# Redesigning a minibinder against ribosomal protein uS5c

An isoleucine flanked by lysines, with its backbone open to hydrogen bonding, marked this site on small ribosomal subunit protein uS5c. The surface around it mixed greasy and charged side chains from the target's strands and a helix.

Target sequence: MRPRKEFSTDLVFEIIKIKKVTKVVKGGRRYRFSVIVVGGDKKGRVGYGTGKAFEVPDAIKKAKKEVLKNMIRVPLTKETQTIAHEIIGHKGASQVLLKPATEGTGIVAGGSIRIFLELGGVRNIYSKSFGARSELNMILATIDGIKNLRTKQQISKSRDKKVAEIMFN

Starting 70-residue binder: MRRAIEAALKRLSELKKPADGDDREDIELLKALLKYLPSNDHGDDDFDEEEYRAIVEQIQRFIEEFEQRQ

Predicted starting complex, target first:
């Protein structure tokens, strides 16, 4: 059974980062926990979420709810479970290059990006990050790239697709 | 440190006569934390030992509270 309203029937969640942060409250300061979570169905749907709470379990639960609100679709190719064309995603000072890859390649990516792509159902991809390397910004840059994936006409641009033509065409 | 999380999961499974939803979520949460935490001391270069101890304390408290609600 896969009810669309439950959102969690097929979702797998992974924690990207837990940090202690300071919160100013009545009577002084207390530490809170800030959590970044990624969730996906490994079938083309993936999202990220953040949460803050005084207890780690509560922060994670908040982050998981945010994942459900931030789901995107990864347009996966049927045969190789990769993206259609090379793209660079941006967030602040962070950039993430995403390149299609052939069957058998696996996910070649840094930690947080690898987890995000894996939960999105990507099986074969090359990825490289540039600039600022905070976990959240790398995930957001990856999302930017995925949201801007184009049709076959984007693949026909030769300057950014030469590796893809060799490996996929 | 990993052993502390594994012991907590074992205790949780021994207590588990579950109502489906809440117990499943809690187990998924603990499994996700176990995967996040390092296998020996820390598995991530950004991992702060003091943060790790705080996280383990939170998990242990969570399990104790869960057990008392059962």
């Amino acid at each position: 059974m896969r009810p669309r309203k439950e959102f969690s029937t097929d979702l797998v969640f992974e924690i990207i980062k837990i940090k202690k942060v300071t919160k100013v409250v009545k009577g002084g300061r207390r530490y809170r926990f800030s959590v970044i979570v990624v969730g996906g169905d490994k079938k083309g749907r993936v999202g990220y979420g953040t949460g803050k709470a005084f207890e780690v379990p509560d922060a994670i639960k908040k982050a998981k709810k945010e994942v459900l609100k931030n789901m995107i679709r990864v347009p996966l190719t049927k045969e190789t479970q990769t993206i259609a064309h090379e793209i660079i995603g941006h967030k602040g000072a962070s950039q993430v290059l995403l390149k299609p890859a052939t069957e058998g390649t696996g996910i070649v990516a840094g930690g947080s990006i690898r987890i995000f792509l894996e939960l999105g159902g990507v099986r074969n991809i090359y990825s490289k990050s540039f600039g600022a390397r905070s976990e959240l910004n790398m995930i957001l840059a990856t999302i930017d790239g995925i949201k801007n994936l184009r049709t076959k006409q984007q693949i026909s641009k030769s300057r950014d697709k030469k590796v893809a033509e060799i490996m996929f065409n | 440190m990993r052993r502390a999380i594994e012991a907590a999961l074992k205790r949780l499974s021994e207590l588990k006569k579950p109502a489906d939803g809440d117990d499943r979520e809690d187990i998924e949460l603990l499994k996700a934390l176990l995967k996040y935490l390092p296998s020996n001391d820390h598995g991530d270069d950004d991992f702060d030992e003091e943060e790790y101890r705080a996280i383990v304390e939170q998990i242990q408290r969570f399990i104790e509270e869960f057990e008392q609600r059962q």

Every structure and effect on binding described here came from a computer model's judgment of the interface, and none was measured. Each variant was built on and compared with the baseline, the best design up to that point.

## Leu29→Ala/Tyr36→Leu

In the binder's second helix, Leu29 rested on target Pro57, Ile60 and Lys61. Tyr36 covered target Ile15 through Ile18 and hydrogen-bonded to the Ile18 backbone. The variant was predicted to bind worse and had no reliable pose. Both side chains shrank, probably costing packing, and leucine could not supply tyrosine's hydroxyl.

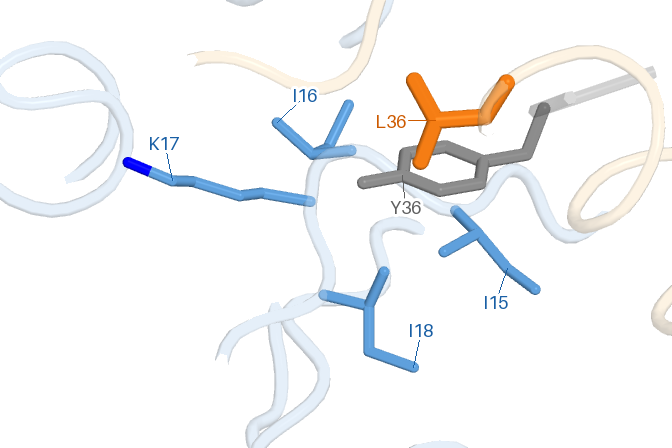
Tyr36→Leu beside target Ile15 through Ile18, with the old side chain gray, the new one orange and target residues blue. Dashes in these pictures mark polar contacts in a single prediction; the discussion ignores those that don't recur across predictions.

## Leu29→Met/Ala32→Asn/Gln58→Asn/Phe62→Tyr

Alongside Leu29, binder Ala32 touched target Ile15. In the third helix, Gln58 met target Phe33, Glu55 and Val56, bonding to the Val56 backbone, while Phe62 lay on target Pro57. These substitutions were predicted to impair binding greatly. Without a dependable pose, none could be singled out.

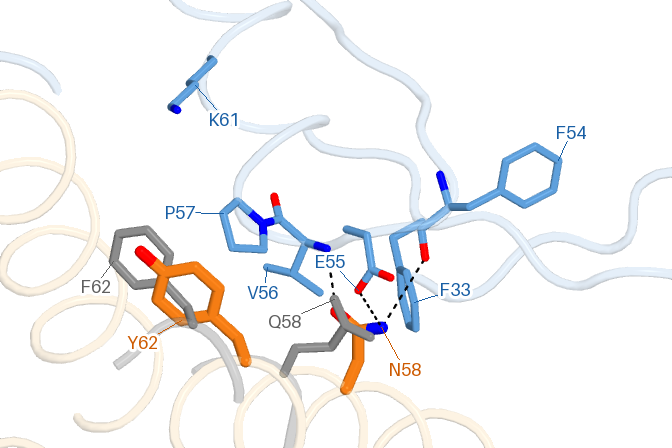
Gln58→Asn/Phe62→Tyr near target Phe33, Val56 and Pro57.

## Leu33→Met/Ala54→Tyr

Binder Leu33 contacted target Ile15 and Ile60, and binder Ala54 sat against target Phe33. The result was a poorer predicted binder, and its placement was uncertain. A tyrosine ring may have been too bulky for alanine's spot.

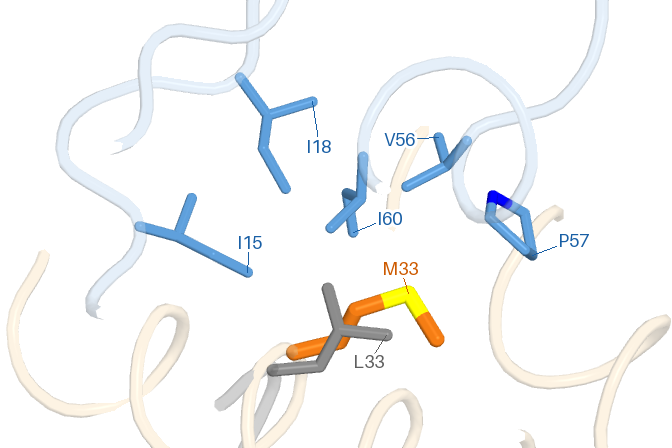
Leu33→Met among target Ile15, Ile18 and Ile60.

## Glu28→Asn/Asp46→Ser/Gln58→Glu/Phe62→Leu

Binder Glu28 grazed target Lys64, and the loop residue Asp46 formed a salt bridge with target Lys17. Gln58 and Phe62 met the target around Val56 and Pro57. This variant ranked far worse and could not be placed confidently. Removing the bridge, or putting an acid beside target Glu55, may have contributed.

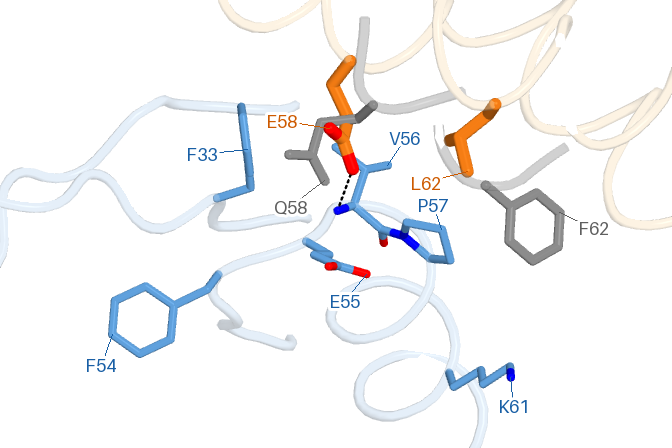
Gln58→Glu/Phe62→Leu near target Glu55, Val56 and Pro57.

## Asp26→Ser/Tyr36→Asn/Glu50→Leu/Ala54→Lys

Binder Asp26 paired with target Lys61, and Glu50 brushed target Lys20. Tyr36 held the target's Ile18 strand, while Ala54 touched its Phe33. By the model, the variant was less likely to bind. No clear pose emerged, but trading two acids away and adding a lysine plausibly suited this lysine-rich surface poorly.

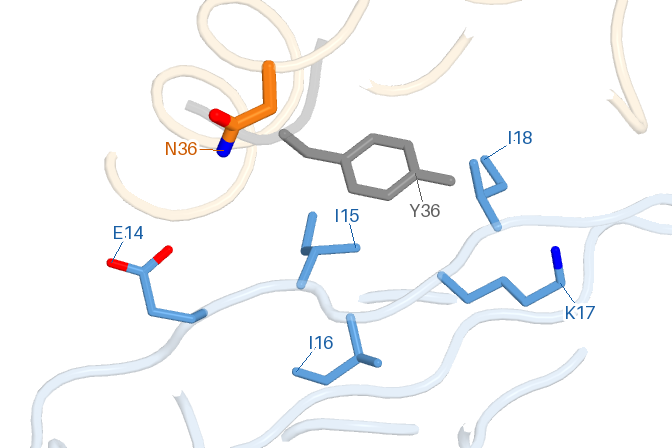
Tyr36→Asn beside target Ile15 through Ile18.

## Leu33→Tyr/Glu57→Asp/Gln58→Ser

Binder Leu33 lay on target Ile15 and Ile60, Glu57 had no lasting contact, and Gln58 bonded to the target's Val56 backbone. Together, the substitutions were predicted to improve binding greatly, and this became the baseline.

The pose shifted. Tyr33 packed against target Ile15, Lys17 and Ile18 and bonded to the Ile18 backbone, as Tyr36 had at the start. Ser58 kept the Val56 bond and added one to target Glu55, while Asp57 stayed uninvolved. Binder Asp22 gained salt bridges to target Lys61 and Lys64, and Asp23 to Lys61. Binder Leu29 left target Pro57 and Ile60, and Ala32 left Ile15. Tyrosine and serine may have anchored a closer fit, though neither was tested alone.

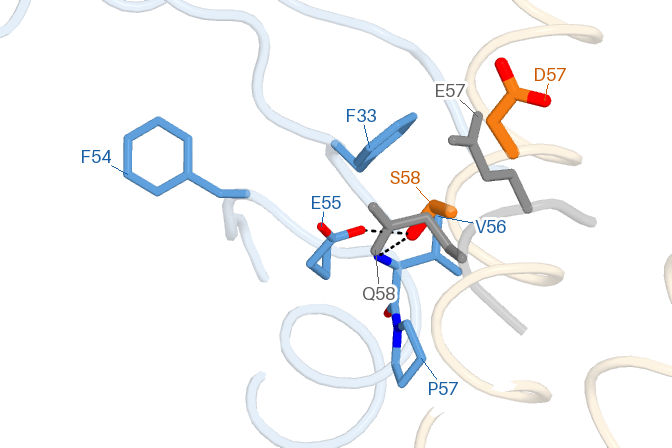
Gln58→Ser/Glu57→Asp near target Phe33, Glu55 and Val56.

## Leu30→Met/Ile55→Val/Ser58→Gly

Binder Leu30 touched target Ile60, Ile55 contacted target Ile18 and Phe33, and Ser58 bonded to target Glu55 and Val56. The variant was predicted to bind much worse, with no trustworthy pose. Glycine lacks serine's hydroxyl and tends to loosen helices, either of which could have mattered.

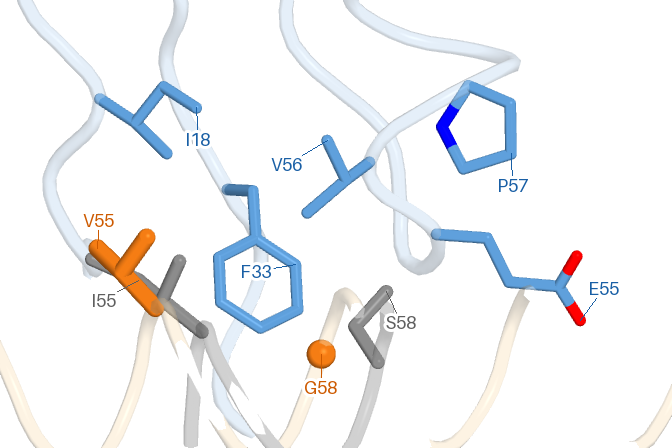
Ser58→Gly/Ile55→Val near target Ile18, Phe33 and Val56.

## Glu51→Ala/Ile55→Val

Binder Glu51 lay along target Lys19 and Lys20, forming a salt bridge with the first and a backbone hydrogen bond with the second. Ile55 sat on target Ile18 and Phe33. The pair ranked worse. Ala51 only skimmed Lys20, while Val55 kept both hydrophobic partners. Valine may have filled the space less fully, but its effect could not be separated from the lost polar contacts.

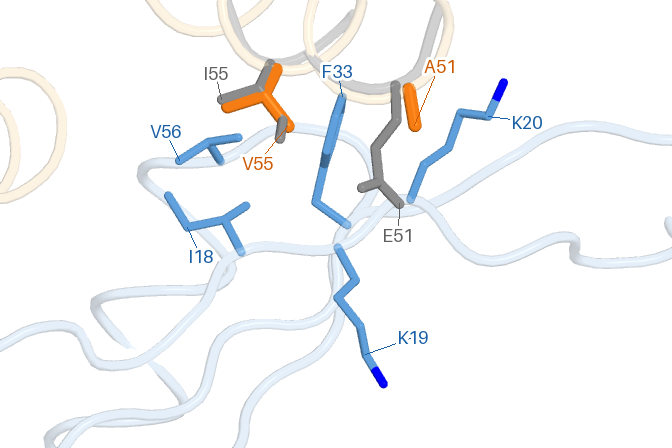
Ile55→Val/Glu51→Ala near target Ile18, Lys19, Lys20 and Phe33.

## Tyr33→Leu/Glu51→Trp/Ser58→Asn

Binder Tyr33, Glu51 and Ser58 bonded to the target backbone at Ile18, Lys20 and Val56, respectively. The new design was a far poorer predicted binder and had no settled pose. Disturbing all three anchors at once was a likely cause.

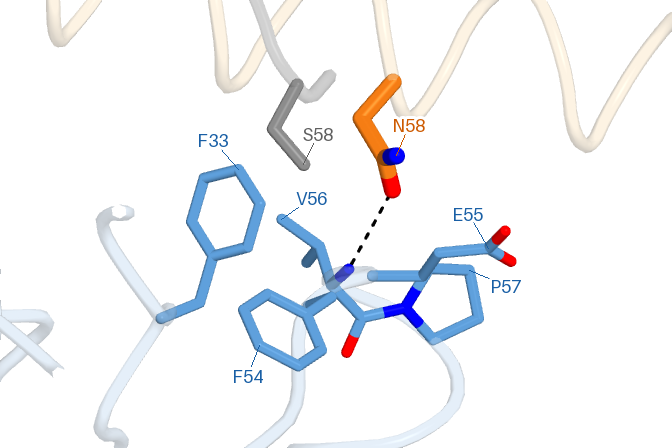
Ser58→Asn near target Phe33, Glu55 and Val56.

## Ile55→Gly/Arg61→Phe

Binder Ile55 nestled against target Ile18 and Phe33, and Arg61 formed a salt bridge with target Glu55. The model judged this variant much less likely to bind and could not place it reliably. Glycine presumably left a cavity, and phenylalanine offered no charge for the bridge.

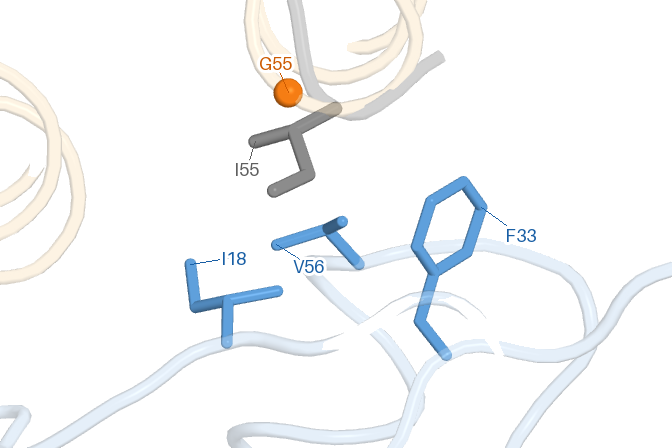
Ile55→Gly near target Ile18, Phe33 and Val56, with the variant laid onto the baseline's pose.

## Asn40→Glu/Phe66→Val

Neither Asn40, in the binder's second helix, nor Phe66, in its third, touched the target consistently. The variant ranked better and became the baseline. The new residues also stayed clear of the target, and the salt bridges from binder Asp22 and Asp23 disappeared. The contacts did not explain the gain.

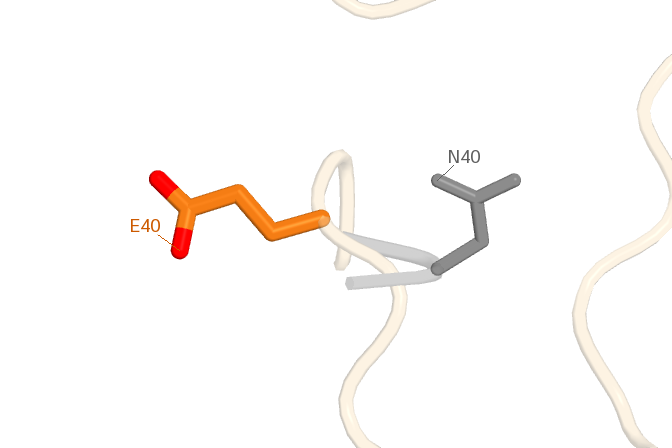
Asn40→Glu, with the old binder laid onto the new pose and no target residue close enough to draw.

## Glu50→Ile/Glu51→Lys/Ile55→Arg/Phe62→Leu

Binder Glu50 and Glu51 lay by target Lys20, Ile55 on target Ile18 and Phe33, and Phe62 on target Pro57. These substitutions were predicted to impair binding severely. The pose was uncertain, but lysine near lysines and arginine in a greasy spot were both plausible liabilities.

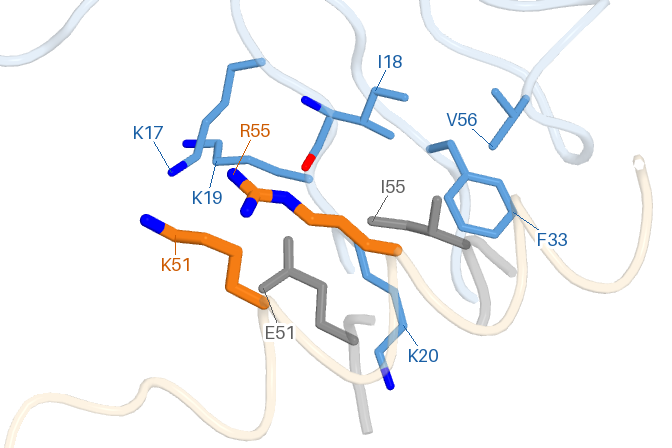
Glu51→Lys/Ile55→Arg near target Ile18, Lys19, Lys20 and Phe33, overlaid on the baseline's pose.

## Tyr33→Arg/Glu51→Asp

Binder Tyr33 and Glu51 gripped the target backbone at Ile18 and Lys20. This pair ranked far worse and yielded no convincing pose. Arginine probably made a poor replacement for a ring lying among isoleucines and beside target Lys17.

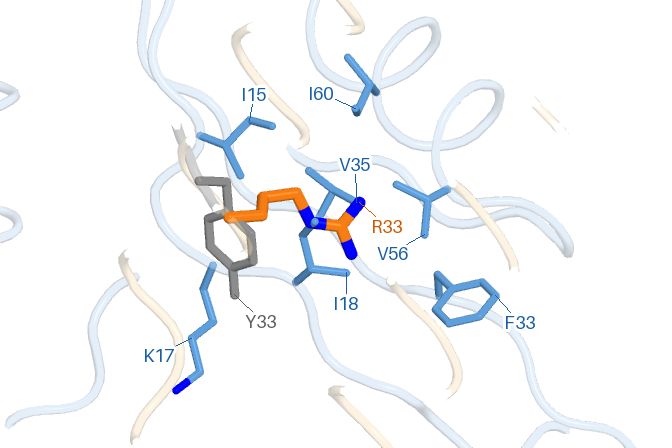
Tyr33→Arg near target Ile15, Lys17 and Ile18, overlaid on the baseline's pose.

## Leu29→Ala/Glu51→Lys/Ser58→Asp/Arg61→Lys

Binder Leu29 now rested on target Phe13, Glu14 and Ile15. Glu51 bonded to target Lys20, while Ser58 and Arg61 both engaged target Glu55. The variant was predicted to bind far worse, and its position was unresolved. Lost packing and like charges, with Lys51 near target lysines and Asp58 near Glu55, may have combined.

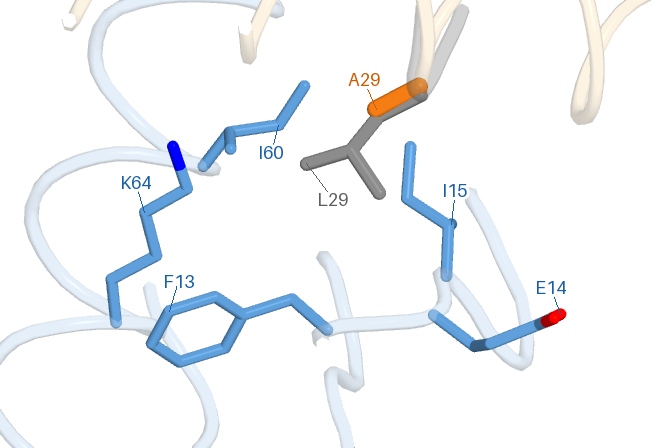
Leu29→Ala near target Phe13, Glu14 and Ile15, overlaid on the baseline's pose.

## Asp26→Ile/Leu29→Met/Tyr36→Leu/Phe62→Tyr

Binder Asp26 paired with target Lys64, Leu29 lay on target Phe13 through Ile15, and Phe62 touched target Pro57. Tyr36 no longer made steady contact. The variant was a better predicted binder and was carried forward as the baseline.

Ile26 packed on target Ile60 and Lys61, and Met29 reached target Phe13, Ile15, Val37, Ile60 and Lys64. Tyr62 stayed on Pro57, and Leu36 remained off the interface. Broader hydrophobic packing probably outweighed the lost salt bridge. Three of these substitutions had appeared in poorer variants of the starting design, suggesting that pose and accompanying changes mattered.

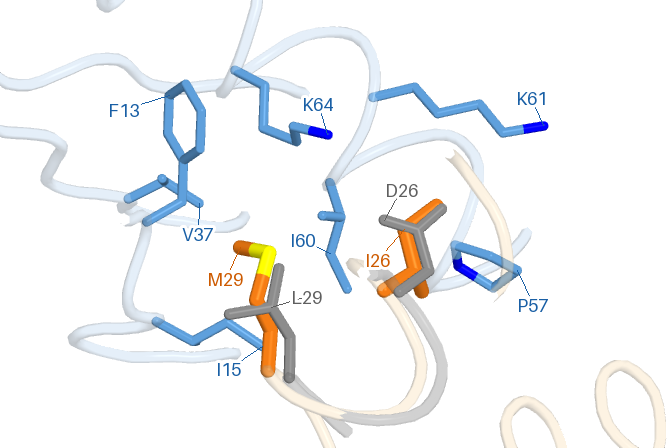
Leu29→Met/Asp26→Ile among target Phe13, Ile15, Val37, Ile60 and Lys64.

## Glu25→Leu/Ala32→Glu/Glu51→Thr/Ala54→Leu

Binder Glu25 touched target Phe13 and paired with Lys64, and Ala32 grazed target Glu14. Glu51 bonded to target Lys20, while Ala54 met target Tyr31 and Phe33. The variant ranked about the same, so the baseline stood.

Leu25 packed on Phe13 and Lys64, Leu54 added contact with Lys20, and Glu32 and Thr51 only brushed the target. Binder Asp22 regained target Lys64 and Ile26 reached Pro57, but Met29 left Lys64. New packing may have offset the lost polar bonds, and Glu51 appeared dispensable in this combination.

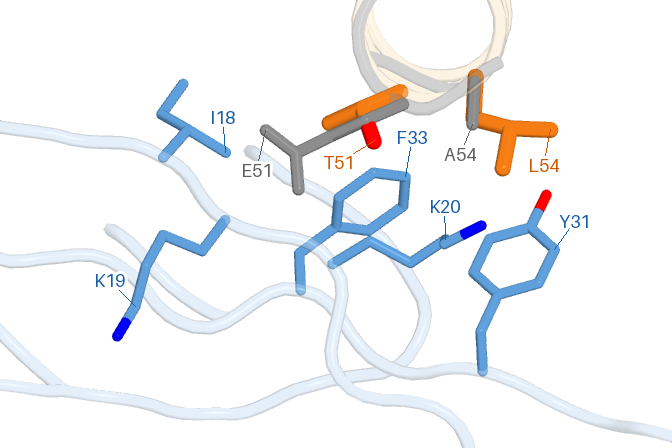
Ala54→Leu/Glu51→Thr near target Lys20, Tyr31 and Phe33.

## His42→Glu/Asp45→Arg

Binder His42 and Asp45 sat in a loop without stable target contacts. Predicted binding was essentially unchanged, and the baseline was kept. Neither replacement engaged the target, which probably explained the indifference to charge.

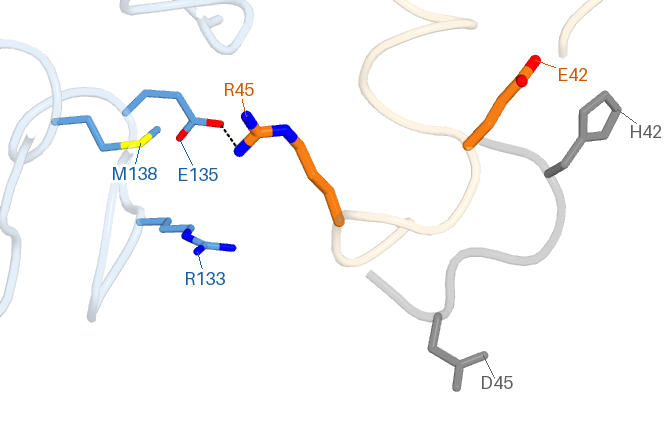
Asp45→Arg/His42→Glu with target Arg133, Glu135 and Met138, the old binder laid onto the new pose.

## What the predictions favored

The best design came from Leu33→Tyr/Glu57→Asp/Gln58→Ser, then Asn40→Glu/Phe66→Val, then Asp26→Ile/Leu29→Met/Tyr36→Leu/Phe62→Tyr. It ranked far better than the start, with a confidently modelled interface.

Final binder: MRRAIEAALKRLSELKKPADGDDREIIEMLKAYLKLLPSEDHGDDDFDEEEYRAIVDSIQRYIEEVEQRQ

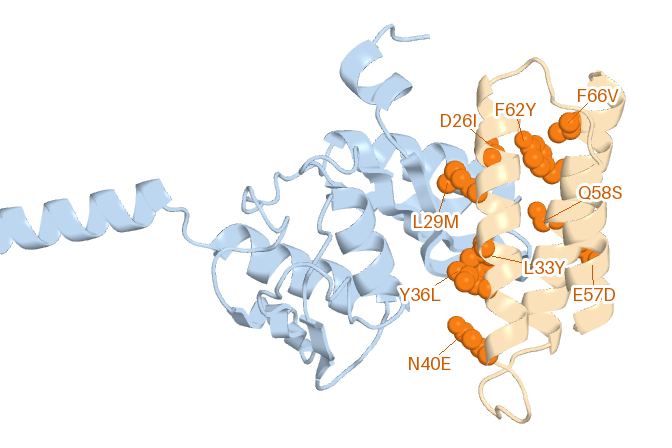
The final complex, with the target pale blue, the binder pale orange and side chains that differ from the start as orange spheres.

The predictions favored hydrophobic packing pinned by hydrogen bonds to the target's backbone, although no substitution was tested alone. On the binder's second helix, Ile26, Met29 and Leu30 together covered the patch around target Phe13, Ile15 and Ile60. Tyr33 supplied both a ring for packing and a bond to target Ile18.

On the third helix, the model preferred a full-sized isoleucine at 55 against target Ile18 and Phe33, a small hydroxyl at 58 for target Glu55 and Val56, and an aromatic ring at 62 over target Pro57. Position 54 accepted alanine or leucine. At the rim, Glu25 paired with target Lys64, Glu51 bonded to Lys20 and Arg61 paired with Glu55, though both glutamates could be exchanged in one combination.

The predictions argued against shrinking binder positions 29 and 55, putting charge in place of Tyr33 or Ile55, and setting lysine beside target Lys19 and Lys20 or an acid beside target Glu55.